Point mutations in a nanobody against a BON domain-containing protein

The target was a BON domain-containing protein from an Armatimonadota bacterium, possibly just one domain of it. The site comprised a glutamate-rich helix, a neighbouring strand and nearby loops.

Target sequence: MISDTTIARSAKSALANDPRVGAMDITVHSYRGRVQLVGEVTSLEQMEAAEEVARSVPGVVEVINNLRLVRLTSRHEVMEES

Starting nanobody: QVQLQESGGGLVQAGGSLRLSCAASGRTDGIFSMGWFRQAPGKEREFVAAVSYSGRITYYADSVKGRFTISRDNAKNTVFLQMNSLKPEDTAVYYCAGAERSLSGGRESDVDYWGKGTQVTVSS

A model of the two together, with the target as the first chain:
């Protein structure tokens, strides 16, 4: 019986320790083992790795990946112009 | 600026199979998730399946698990939905969906790009 508080802390720690995810500003919420990831990432690979890491944490039954890609590149600017 | 084009829909007998394809064109480099939603007559559009950026993570609605398989070919920016053991309740318009974030929540509001839809009809 793993509490949501323990799950969230474990997930945050696992994310911080995974080199694929990188430096952390990811918020983790857990409700009945359903984990939500919120924050910004700088690559799609980081976005995917974060979900993979969270899914591996004991007590997690589902991951809702609400991370967003942040780019200083023209992609964001091009979409706004169109 | 992203266009999604579905193919592969049609009429099939119950128990049969179909394979849907969806090709993405335009500025596709930021698409994290590709997937499928469907809308049956008289019902809300519902999530079917999605696949992550590299194809390593797949998501399925409970109603299709074990019968449908989603896959992605990033070299061609194409997602495929292999539909096996089809049932009349699978009859719907299937819409290709693309998103810059994960479709792990199965939420229509997370979709950034929609295809025009392709009809799948399963006769009993």

Residues are numbered sequentially along each chain, not by an antibody scheme. At the start, the binder's CDR1 and CDR2 loops lay against the target helix from Leu44 to Arg55, while CDR3 reached target Asn65 and Asn66. Nothing was measured experimentally; all structures and binding effects were computational predictions.

Step 1. Ser54Asn replaced a CDR2 serine that hydrogen-bonded to target Glu48 through both backbone and side chain. Predicted binding was essentially unchanged, and the starting design remained the running best. Asparagine made both bonds too, suggesting that either small polar residue suited this carboxylate.

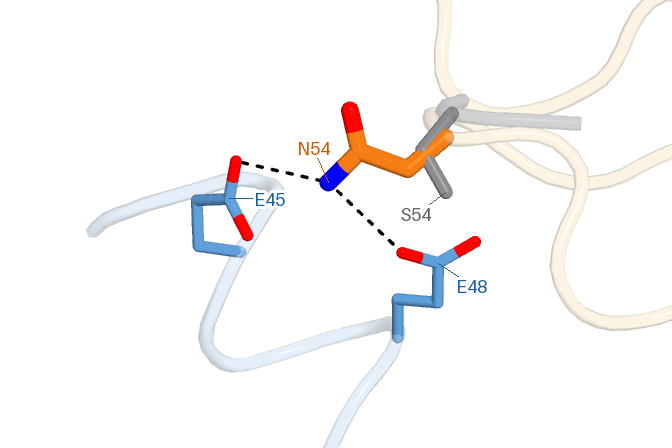
Ser54Asn is shown with the old side chain in gray, the new one in orange, and target Glu45 and Glu48 in blue. These views use one predicted model apiece and draw its polar contacts as dashes; the description keeps to bonds found in a majority of the models.

Step 2. Asp110Ser removed a negative charge from a CDR3 position that had no stable contact with the target. The mutation was predicted to be harmless but brought no gain, and was not kept. Serine did not engage the target either.

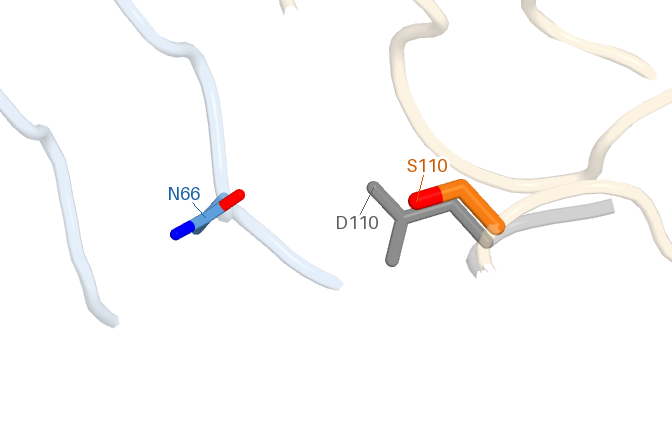
Asp110Ser is shown with target Asn66.

Step 3. In CDR1, Arg27Trp put a large aromatic ring in place of an arginine with no persistent target partner. Computed binding stayed about level, so arginine was retained. Tryptophan also found no partner, and its extra surface apparently went unused.

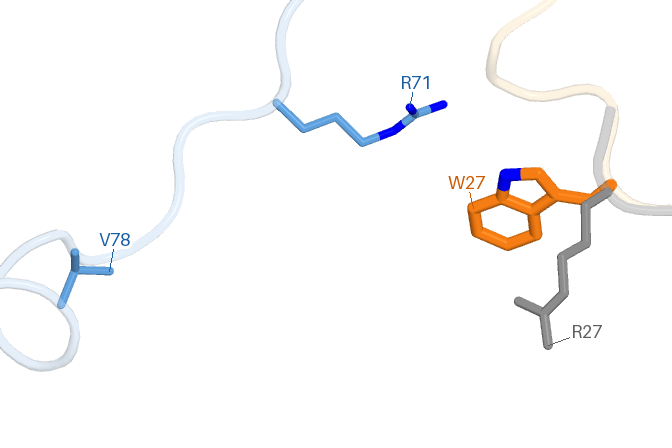
Arg27Trp appears with target Arg71 and Val78.

Step 4. Glu100Phe changed a CDR3 glutamate that only grazed target Leu44 and Met47. Predicted affinity hardly moved, and the running best stood. The ring merely brushed Met47, probably too lightly to profit from that hydrophobic surface.

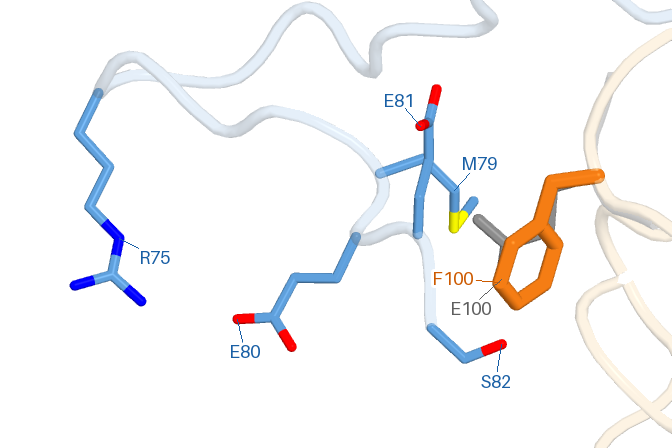
Glu100Phe is drawn with target Arg75 and Met79 through Ser82.

Step 5. Ser104Arg lengthened a CDR3 residue whose hydroxyl bonded to the backbone of target Asn65. Predicted binding was reduced, and serine stayed. Arginine rested against target Ile64 without that hydrogen bond, apparently a poor exchange.

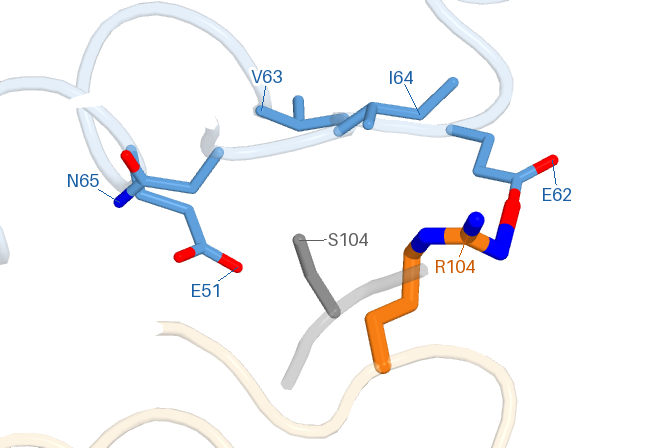
Ser104Arg is shown with target Glu51 and Glu62 through Asn65.

Step 6. Arg27Lys kept the positive charge at the CDR1 position where arginine lacked a steady contact. Computed binding was much the same, and the mutation was set aside. Like arginine and tryptophan, lysine formed no lasting interaction with the target.

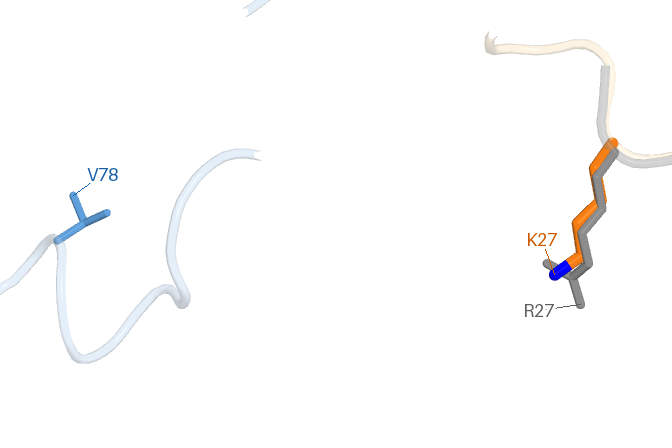
Arg27Lys appears with target Val78.

Step 7. Ser102Asn altered a CDR3 serine that leaned against target Asn65. Predicted affinity increased, and this design became the running best. Asparagine still touched Asn65, but also lay against target Glu51 and hydrogen-bonded to it and to the backbone of target Val63 and Asn65. An amide reaches farther than a hydroxyl and has separate donor and acceptor groups, which probably let it bridge helix and strand. Nearby, binder Ser104 switched from the Asn65 backbone to target Glu62, binder Arg107 gained a salt bridge to Glu62, and binder Arg101 no longer sat close to the like charge of target Arg68.

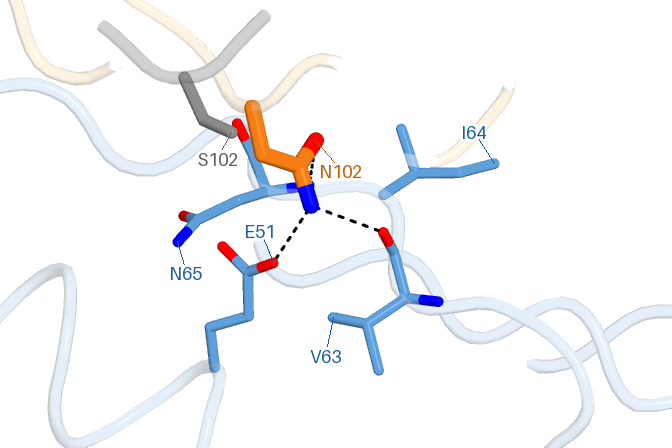
Ser102Asn is drawn with target Glu51, Val63, Ile64 and Asn65.

Step 8. Phe32Asn substituted a small amide for the CDR1 ring that lay across target Leu44, Met47 and Glu48. Computed binding went down sharply, and the mutation was rejected. The variant could not be placed reliably on the target, so its contacts were unknown. Most likely, asparagine could not cover the helix's hydrophobic patch as the ring had.

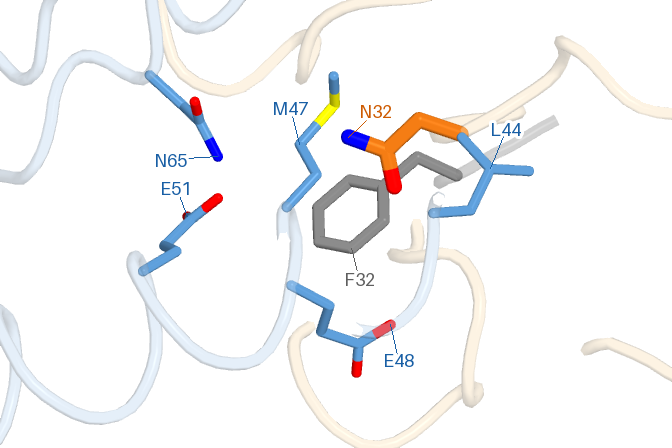
Phe32Asn is shown with target Leu44, Met47, Glu48, Glu51 and Asn65.

Step 9. Arg101Ser shortened a CDR3 residue in glancing contact with target Met47, Asn65 and Asn66. Predicted binding was improved, and Ser101 joined Asn102 in the running best. Serine made the same faint contacts, which left the gain unexplained. Shedding a flexible, charged side chain may have helped, although its close approach to target Arg68 had already disappeared in step 7.

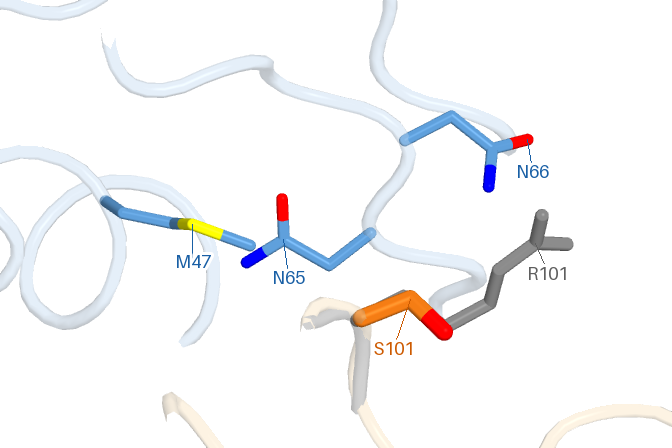
Arg101Ser appears with target Met47, Asn65 and Asn66.

Step 10. Ile57Trp enlarged a CDR2 side chain nestled among target Glu48, Glu51, Glu52 and Arg55. This was predicted to weaken binding greatly, so isoleucine was kept. No trustworthy model of the complex emerged. Plausibly, isoleucine fitted between the aliphatic stems of these charged residues, where an indole was too bulky.

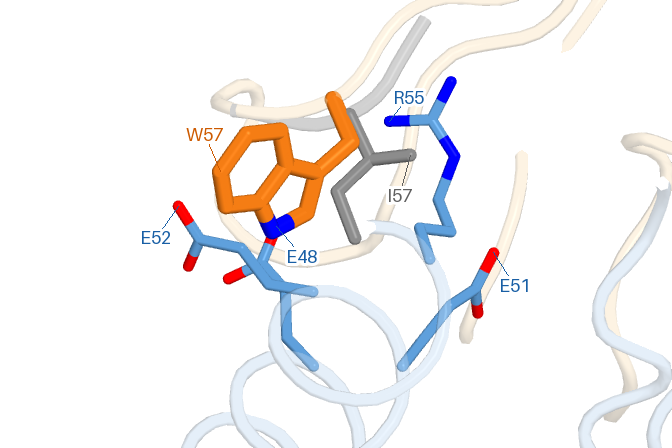
Ile57Trp is overlaid on the earlier design's pose, with target Glu48, Glu51, Glu52 and Arg55.

Step 11. Ser52Ala removed the hydroxyl from a CDR2 residue that both touched and hydrogen-bonded to target Glu48. Predicted affinity decreased, and the mutation was dropped. Alanine kept the packing but lost the bond, the likely cause of the decline. Binder Arg56 also stopped packing against Glu48, and binder Tyr59 lost its hydrogen bond to target Arg55.

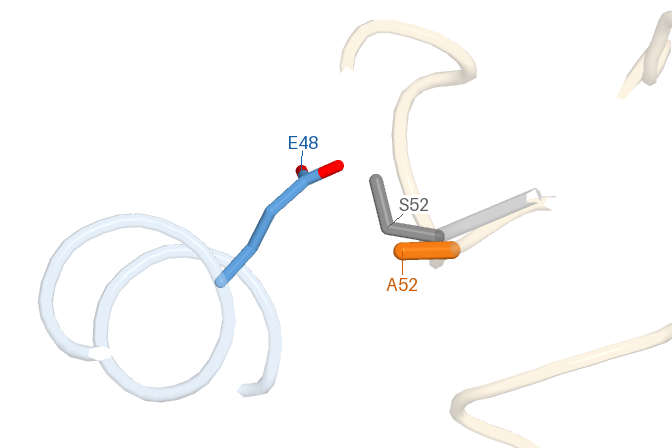
Ser52Ala is drawn with target Glu48.

Step 12. Ser104Gly deleted a side chain that by now lay against target Glu62, hydrogen-bonding to it and to the backbone of target Val63. The mutation was predicted to be very harmful and was discarded. Glycine held no steady contact, and neighbouring binder Gly105 lost its backbone bond to Glu62. CDR2 also lost some helix packing, though its Arg56 gained a salt bridge to target Glu45. The missing hydroxyl, perhaps with added flexibility, probably loosened CDR3 from the strand.

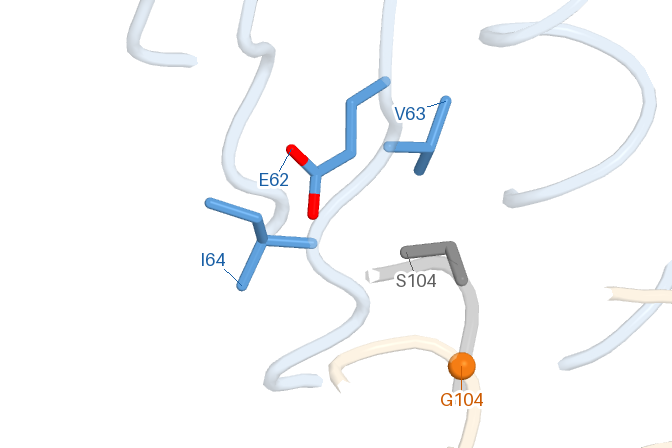
Ser104Gly is shown with target Glu62, Val63 and Ile64.

Step 13. Tyr53Thr replaced a CDR2 aromatic residue that covered target Leu44 and Glu45 and bonded through its backbone to target Glu48. Predicted binding was greatly reduced, leaving the running best as it was. The modelled arrangement was too uncertain to interpret, but threonine was presumably too short to replace the ring's packing.

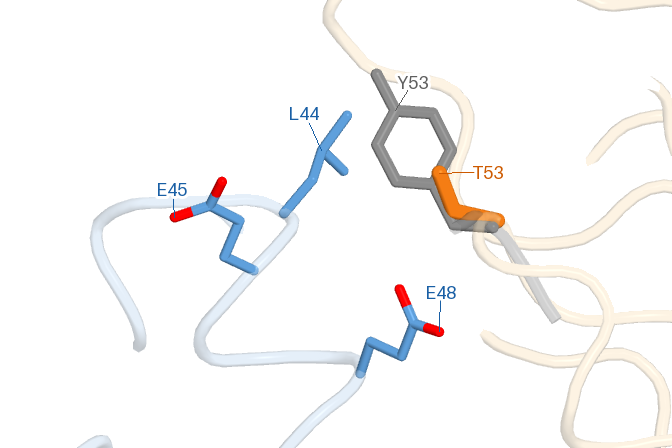
Tyr53Thr appears with target Leu44, Glu45 and Glu48.

Step 14. Asn102Ser restored the original serine, now beside Ser101, where asparagine had linked target Glu51 to the strand from Val63 to Asn65. Computed binding went down steeply, and Asn102 was retained. Serine only packed against Asn65. Binder Ser104 moved its hydrogen bond from target Glu62 back to the Asn65 backbone, and binder Tyr59 let go of target Arg55. This supported the idea that the amide both anchored CDR3 and organized its neighbours.

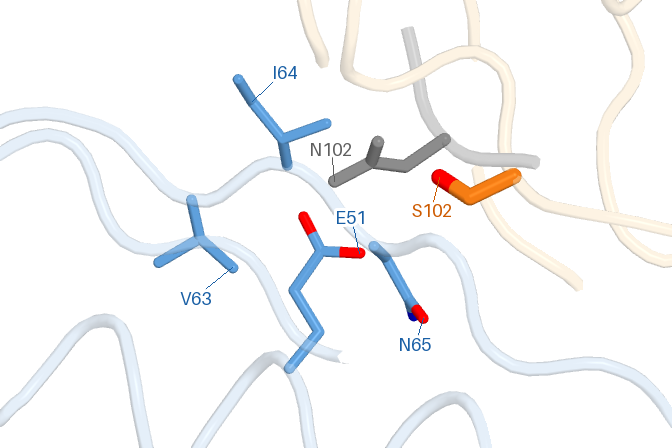
Asn102Ser is drawn with target Glu51, Val63, Ile64 and Asn65.

Step 15. Ser104Arg was tried again, this time with the serine bonded to target Glu62 and the Val63 backbone. Predicted affinity decreased markedly, so serine remained. Arginine formed a salt bridge with Glu62 and touched target Ile64, but the Val63 bond vanished, as did the links from binder Gly105 and Arg107 to Glu62. One new charge pair apparently could not repay the loss of that network.

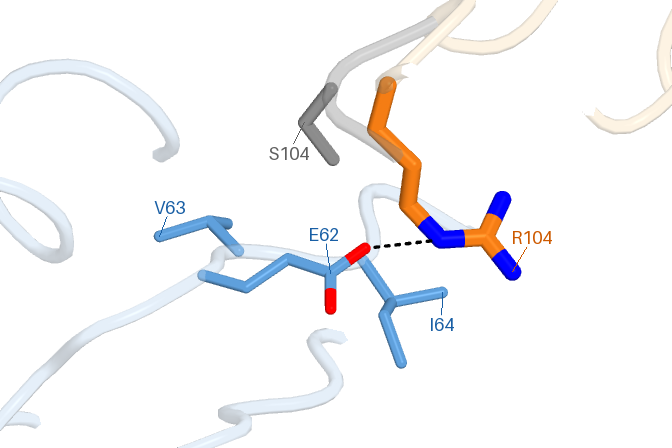
Ser104Arg is shown with target Glu62, Val63 and Ile64.

Step 16. Ser104Thr added a methyl group to the same serine, the partner of target Glu62 and Val63. It was predicted to weaken binding substantially and was not adopted. Threonine kept the Val63 backbone bond and still touched Glu62, but no longer hydrogen-bonded to it; branching may have misdirected the hydroxyl. Farther away, binder Ile57 lost contact with target Glu48, and binder Arg27 approached the like charge of target Arg71.

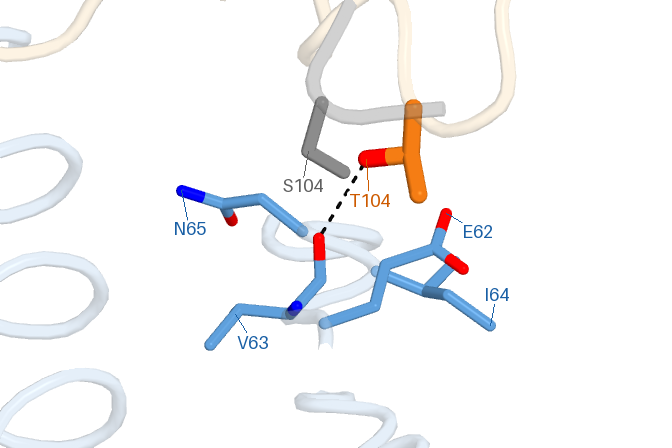
Ser104Thr appears with target Glu62 through Asn65.

The overall best design carried Arg101Ser and Ser102Asn. Its predicted binding was greatly improved over the start, and its interface was modelled with moderate confidence.

Final nanobody: QVQLQESGGGLVQAGGSLRLSCAASGRTDGIFSMGWFRQAPGKEREFVAAVSYSGRITYYADSVKGRFTISRDNAKNTVFLQMNSLKPEDTAVYYCAGAESNLSGGRESDVDYWGKGTQVTVSS

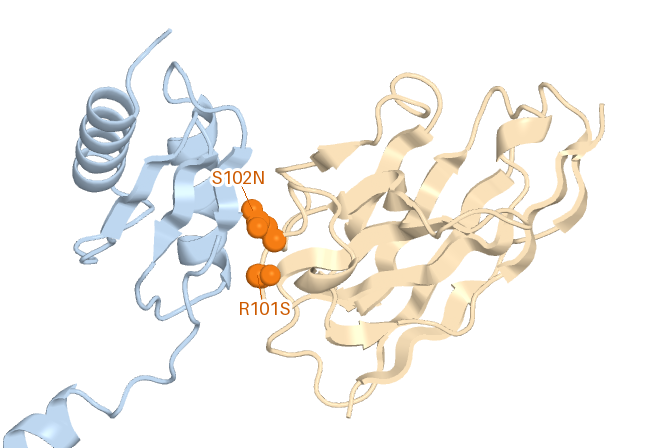
The final complex is shown with the target in pale blue, the binder in pale orange, and the side chains from Arg101Ser and Ser102Asn as orange spheres.

Along the target helix, the predictions favored aromatic rings at binder positions 32 and 53 over the patch around target Leu44, a compact aliphatic residue at 57, and a hydroxyl at 52 for target Glu48, with serine or asparagine at 54. Along the strand, they favored binder Asn102, joining target Glu51 to the Val63 and Asn65 backbone, and binder Ser104, bonded to target Glu62 and Val63. Serine was preferred to arginine at binder position 101, while the mutations at 27, 100 and 110 made little difference. The predictions argued against trading either ring for a small polar residue, putting tryptophan at 57, removing the hydroxyl at 52, shortening Asn102, or replacing Ser104, even with the similar threonine or an arginine that complemented the target's charge.